# Mutations in an antibody Fv against a bacterial corrinoid adenosyltransferase

Target, corrinoid adenosyltransferase: MGLFFTGKGDKGSSHIGKKKYPKDSPVVETLGDLDELNSFIGVVKTQVHRASLGKKLEQIQENLFIIQARIAWLMYPKFPSPQITQDKIKTMEKEIDSIEKRIKPERGFIVSGSDSVASWLDMLRAISRRAERRIVKLHKTKPLPQEILAYLNRLSSYLYALARLEVAQSKKKEKHPSYQ

Starting antibody Fv: VH: QVQLQQSDAELVKPGASVKISCKASGYDFTSLSMHWVKQKPEQGLEWIGYINTYKGTAKYNEKFKGKATLTADKSSSTAYMQLNSLTSEDSAVYFCKMFIVDYWGQGTTLTVSS VL: DIVMTQSQKFMSTSLGNRVSVTCKASQNIYRYLAWFQQKPGQSPKTLIYSASIRHSGVPDRFTGSGSGTDFTLTINNVQSEDLAEYFCQQFRPGSNTFGGGTKLEIK

The site examined was a largely helical surface, including target G32 to Q47 and S116 to R130, with adjoining loops. All structures and effects on binding were computed from a prediction of the interface, and none was measured. Numbering is sequential along each chain, and antibody residues are marked heavy or light. The starting design had no reliable pose.

## Heavy S31R and heavy Y50R

The original residues, in CDR-H1 and CDR-H2, had no assignable contacts. Introducing the arginines was predicted to impair binding, and the start was kept. The pose remained uncertain, leaving no structural explanation.

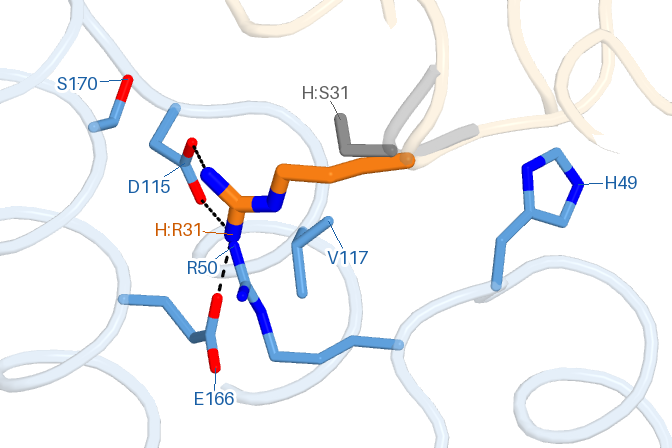
Heavy S31R near target H49, R50 and E166, with the old side chain gray, the new one orange and target residues blue. Throughout, dashed lines are the polar contacts of just the one model drawn; the text follows the consensus of the predictions, so the two can differ.

## Heavy L32V and light S56Y

The partners of these CDR-H1 and CDR-L2 residues were likewise unknown. Predicted binding improved, making this the best design so far. A pose emerged with heavy V32 grazing target Q47, H49, V117 and W120, while light Y56 made no consistent contact. The smaller valine may have eased the fit, but the mutations were not separated.

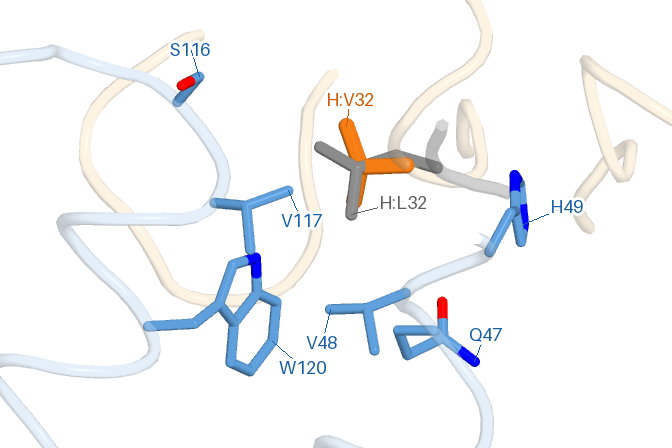
Heavy L32V among target Q47, H49, V117 and W120.

## Heavy D28Q and heavy V101A

Heavy D28 formed salt bridges with target R50 and K173, and heavy V101 in CDR-H3 lay against target S119 and W120. Predicted binding was essentially unchanged, and the variant was not adopted. The glutamine made no lasting contact and the alanine only brushed target S116, suggesting that the lost interactions mattered little at this stage.

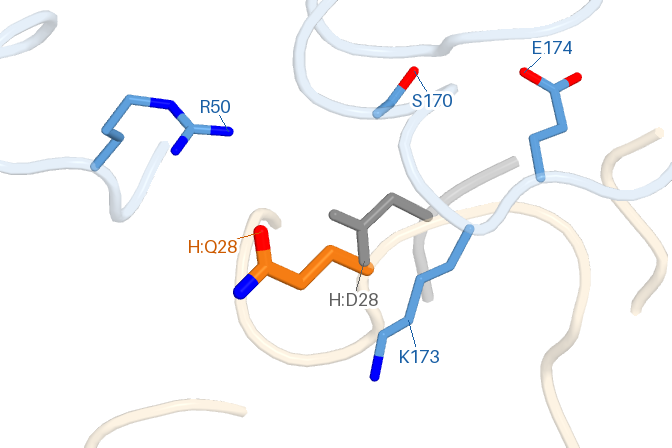
Heavy D28Q near target R50 and K173.

## Heavy Y27W, heavy F99I and heavy I100L

Heavy Y27 in CDR-H1 skimmed target S116 and E174. In CDR-H3, heavy F99 packed against target V43 and W120, and heavy I100 just reached the same tryptophan. The modelled interface deteriorated, so the mutations were dropped. No reliable pose remained, possibly because the aromatic ring of heavy F99 had helped seat the loop.

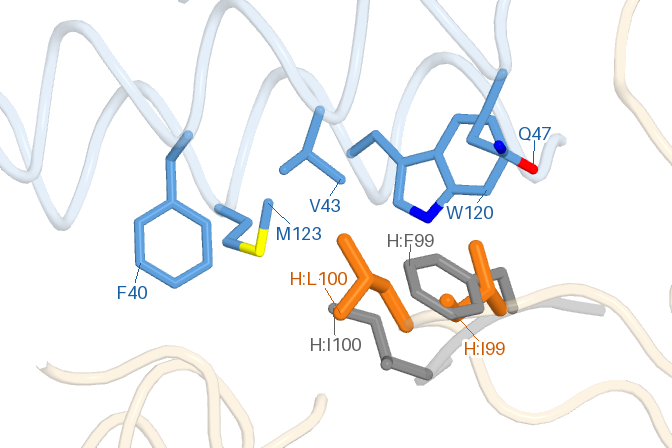
Heavy F99I and I100L near target V43, Q47 and W120.

## Heavy Y27H, heavy V32S and heavy I100D

All three original residues made only light contacts, with heavy V32 and I100 both near target W120. Predicted affinity fell sharply, and the variant was discarded. The pose again became uncertain. A hydroxyl and a carboxylate may have been costly to bury beside the tryptophan.

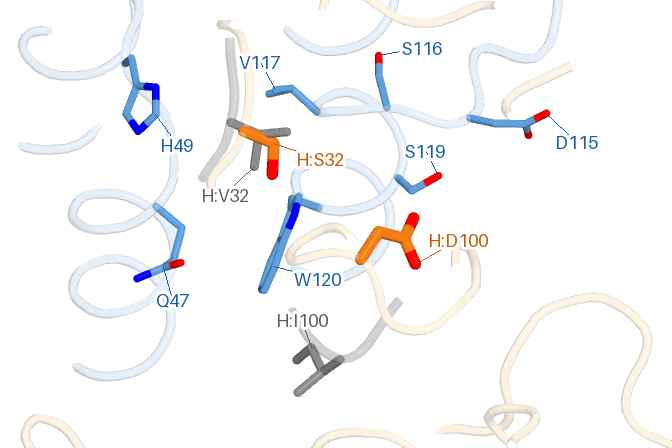
Heavy I100D and V32S near target V117 and W120, with the variant laid onto the earlier design's pose.

## Heavy S33A and light Y32L

Heavy S33 in CDR-H1 hydrogen-bonded to target Q47 and H49 through its backbone, and to the histidine through its hydroxyl too. Light Y32 in CDR-L1 rested on target F40. The variant was expected to be a stronger binder and became the best design so far.

The alanine kept the backbone bonds, so the hydroxyl appeared dispensable, and the leucine still met target F40. Light Y30 gained a hydrogen bond to target D35, perhaps offsetting the loss of the salt bridge from heavy D28 to target R50.

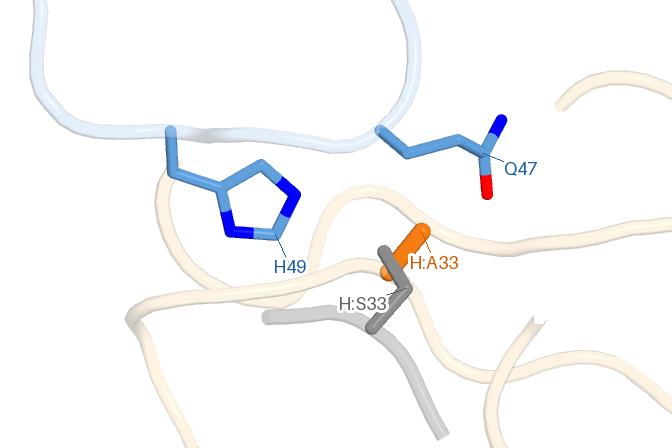
Heavy S33A beside target Q47 and H49.

## Heavy S31L and light I53T

Heavy S31 shared a backbone hydrogen bond with target H49, and light I53 in CDR-L2 grazed target M123. Predicted affinity rose substantially, and both mutations were carried forward.

The leucine preserved that bond and added packing against target V48, R50 and V117, whereas the threonine had no stable partner. Heavy T53 gained a backbone hydrogen bond to target H49, and light F91 settled against target V43. Filling nonpolar space beyond the serine's reach was the likeliest benefit, though it was not tested alone.

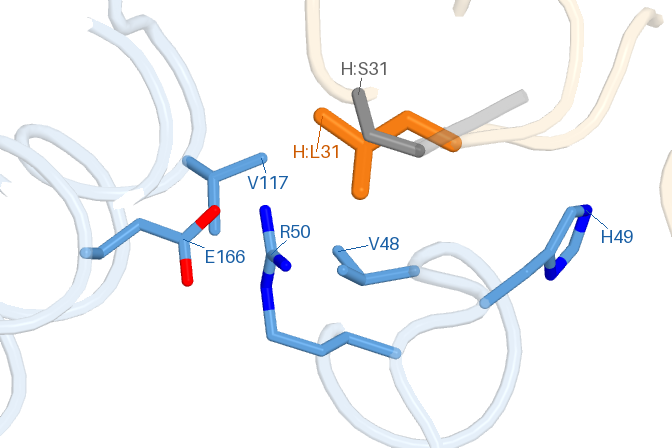
Heavy S31L among target V48, R50 and V117.

## Heavy Y54F and light R31F

Heavy Y54 in CDR-H2 lay against target H49. Light R31 in CDR-L1 formed a salt bridge and a backbone hydrogen bond with target E36, despite the like charge of target R130 nearby. Predicted binding was greatly reduced, and neither mutation was kept.

Heavy F54 still met the histidine, but light F31 contacted only target R130. The pose shifted, and light Y30 lost target D35. Removing the charge pair probably loosened CDR-L1.

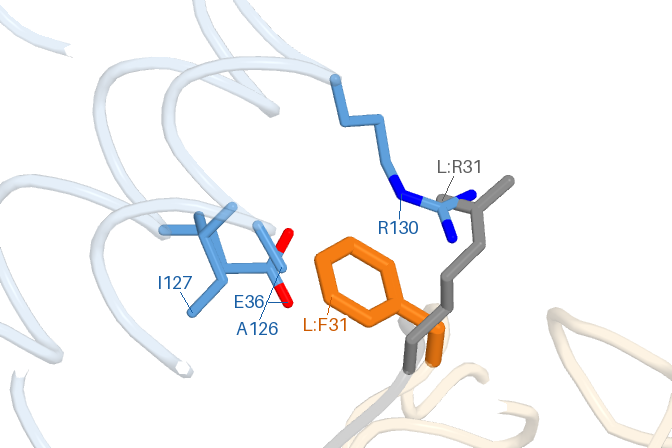
Light R31F near target E36 and R130, with the old binder laid onto the new pose.

## Heavy A33Q and light P93Y

Heavy A33 sat against target Q47, with backbone bonds to it and target H49. Light P93 in CDR-L3 packed against target S39 and V43. The modelled interface deteriorated markedly, and the best design so far stood.

The glutamine added hydrogen bonds to target T46 and Q47, but heavy positions 33 and 53 lost their backbone bonds to target H49. The tyrosine found no regular partner. Both larger residues may have disturbed a close fit.

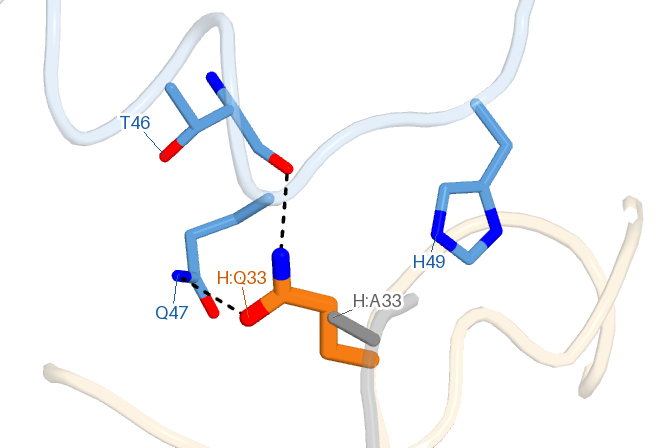
Heavy A33Q beside target T46, Q47 and H49.

## Heavy Y50W, heavy A58S and heavy I100V

In CDR-H2, heavy Y50 brushed target T46 and Q47, and heavy A58 made no consistent contact. Heavy I100 by now packed against target Q47, V48, V117 and W120. The mutations were predicted to improve binding, and all were retained.

The tryptophan packed against target Q47, the valine met target V43, Q47 and W120, and the serine remained unengaged. Heavy V32 and T53 gained hydrogen bonds to target H49. A broader ring and a shorter aliphatic side chain may together have seated the loops better.

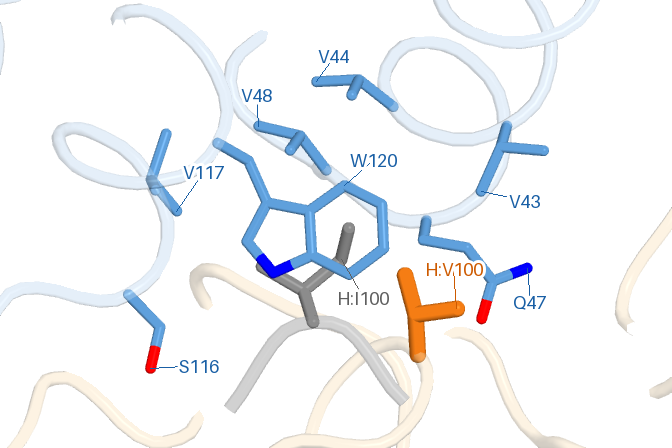
Heavy I100V among target V43, Q47 and W120.

## Heavy T30Q, heavy N52S and heavy Y54H

These residues surrounded target H49: heavy T30 in CDR-H1 grazed it, while in CDR-H2 heavy N52 hydrogen-bonded to it and heavy Y54 packed against it. The variant was expected to be a much weaker binder and was set aside.

All three replacements still touched the histidine, but the serine, perhaps too short, made no hydrogen bond. Backbone bonds from heavy V32 and T53 also vanished, suggesting an interdependent network.

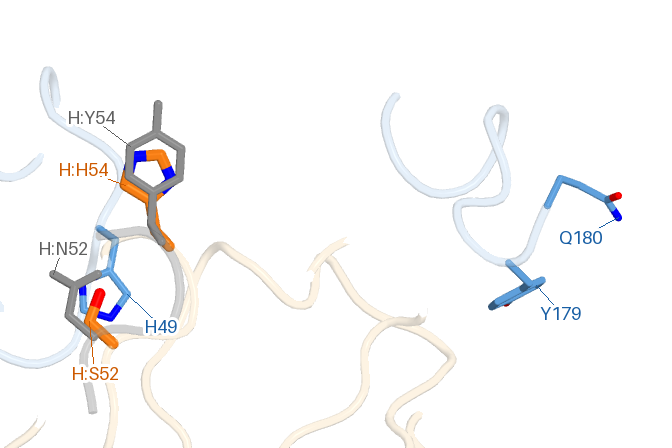
Heavy Y54H and N52S near target H49 and Y179.

## Heavy D28Q, heavy T30L and heavy W50Y

Heavy D28 rested on target K173, heavy T30 skimmed target H49, and heavy W50 lay against target Q47. Predicted affinity fell, and the mutations were not kept.

The glutamine made only glancing contacts, and the tyrosine still packed against target Q47. The leucine reached target Y179 and made a backbone bond to target H49, but heavy V32 and T53 lost their bonds to that histidine, which may have outweighed the gains.

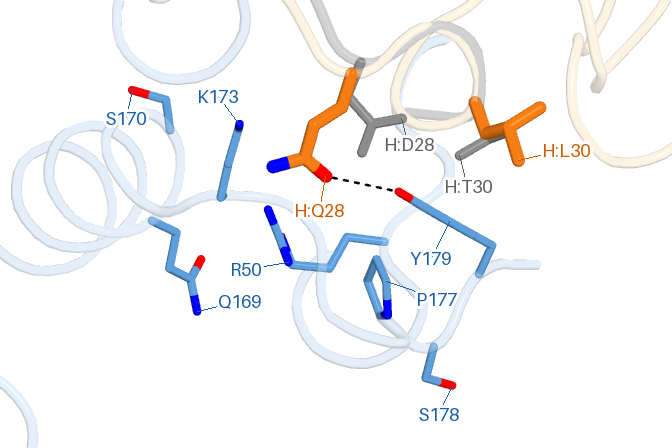
Heavy D28Q and T30L near target R50, K173 and Y179.

## Heavy L31Y and heavy F99M

Heavy L31 packed against target R50 and V117, and heavy F99 spanned target Q47, V48, S116, V117 and W120. Predicted binding was reduced, leaving the best design so far in place.

The tyrosine added hydrogen bonds to target R50 and E166, but the methionine retained only target Q47 and W120, and neighboring packing thinned. The new polar contacts apparently could not replace the ring's broad coverage.

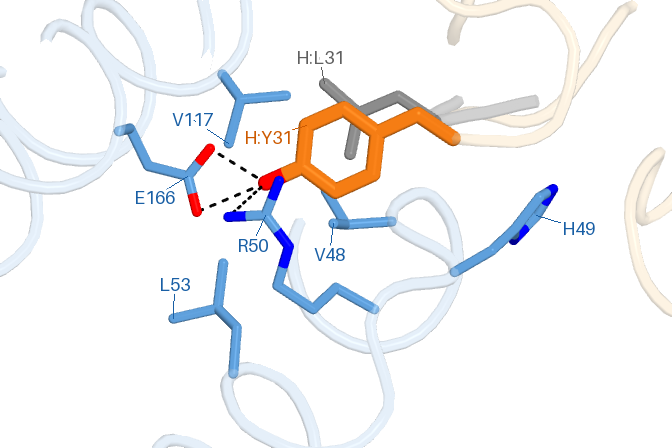
Heavy L31Y near target R50, V117 and E166.

## Heavy D28E, heavy L31I and light Y49L

Heavy D28 contacted target K173, heavy L31 met target R50 and V117, and the framework residue light Y49 covered target W120 and M123. The modelled interface deteriorated, and the variant was dropped.

The glutamate formed a salt bridge with target R50, but the isoleucine lost target V117 and the leucine lost target W120. Hydrogen bonds to target H49 from heavy V32, N52 and T53 also disappeared. Shape probably mattered more than the added charge pair.

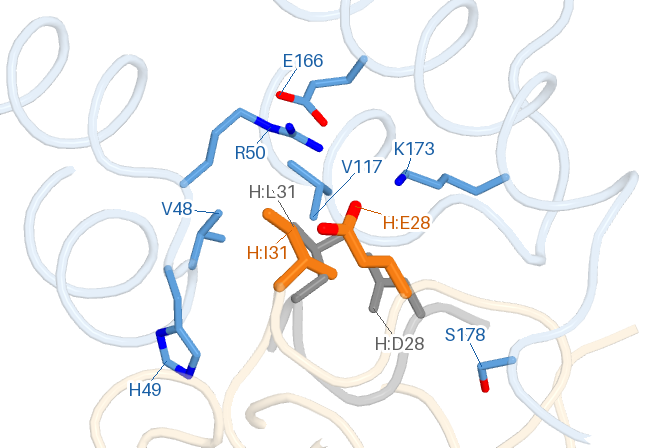
Heavy L31I and D28E near target R50, V117 and K173.

## Heavy Y54T and light S50V

Heavy Y54 packed against target H49, and light S50 in CDR-L2 sat against target F40 and M123. The pair was predicted to impair binding severely and was not adopted.

The threonine still touched the histidine, while the valine exchanged target M123 for I127. The pose shifted, and heavy F99 lost target V48 and S116. The branched valine may have crowded a tight space, although losing the tyrosine could also have contributed.

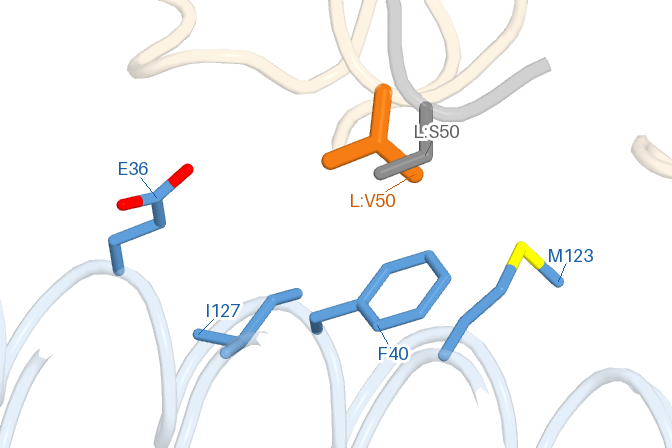
Light S50V near target F40, M123 and I127.

## The final design

The best design overall combined heavy S31L, L32V, S33A, Y50W, A58S and I100V with light Y32L, I53T and S56Y. It had a confidently modelled interface and was expected to be a far stronger binder than the start.

Final sequence: VH: QVQLQQSDAELVKPGASVKISCKASGYDFTLVAMHWVKQKPEQGLEWIGWINTYKGTSKYNEKFKGKATLTADKSSSTAYMQLNSLTSEDSAVYFCKMFVVDYWGQGTTLTVSS VL: DIVMTQSQKFMSTSLGNRVSVTCKASQNIYRLLAWFQQKPGQSPKTLIYSASTRHYGVPDRFTGSGSGTDFTLTINNVQSEDLAEYFCQQFRPGSNTFGGGTKLEIK

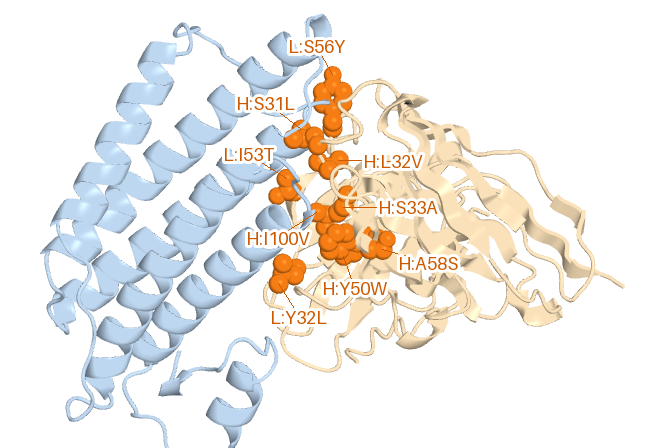
The final complex, with the target pale blue, the binder pale orange and side chains that differ from the start as orange spheres.

## What the predictions favored

Because mutations came in groups, individual preferences remained inferences. Around target Q47 and H49, the predictions favored backbone hydrogen bonds from heavy 31 to 33, with leucine, valine and alanine at those positions. Heavy W50 supplied a broad ring, and heavy N52 and T53 supplied polar partners for the histidine. Every variant replacing heavy Y54 fared much worse, though its own contacts did not explain why.

The nonpolar surface of target F40, V43, V117, W120 and M123 suited aromatic residues at heavy 99 and light 49 and 91, valine at heavy 100, and compact light S50 and P93. At its edge, target E36 and D35 paired with positively charged light R31 and hydrogen-bonding light Y30.

The predictions argued against a charge at heavy 100, bulk at heavy 33 or light 93, and trading central packing or the network around target H49 for peripheral polar contacts.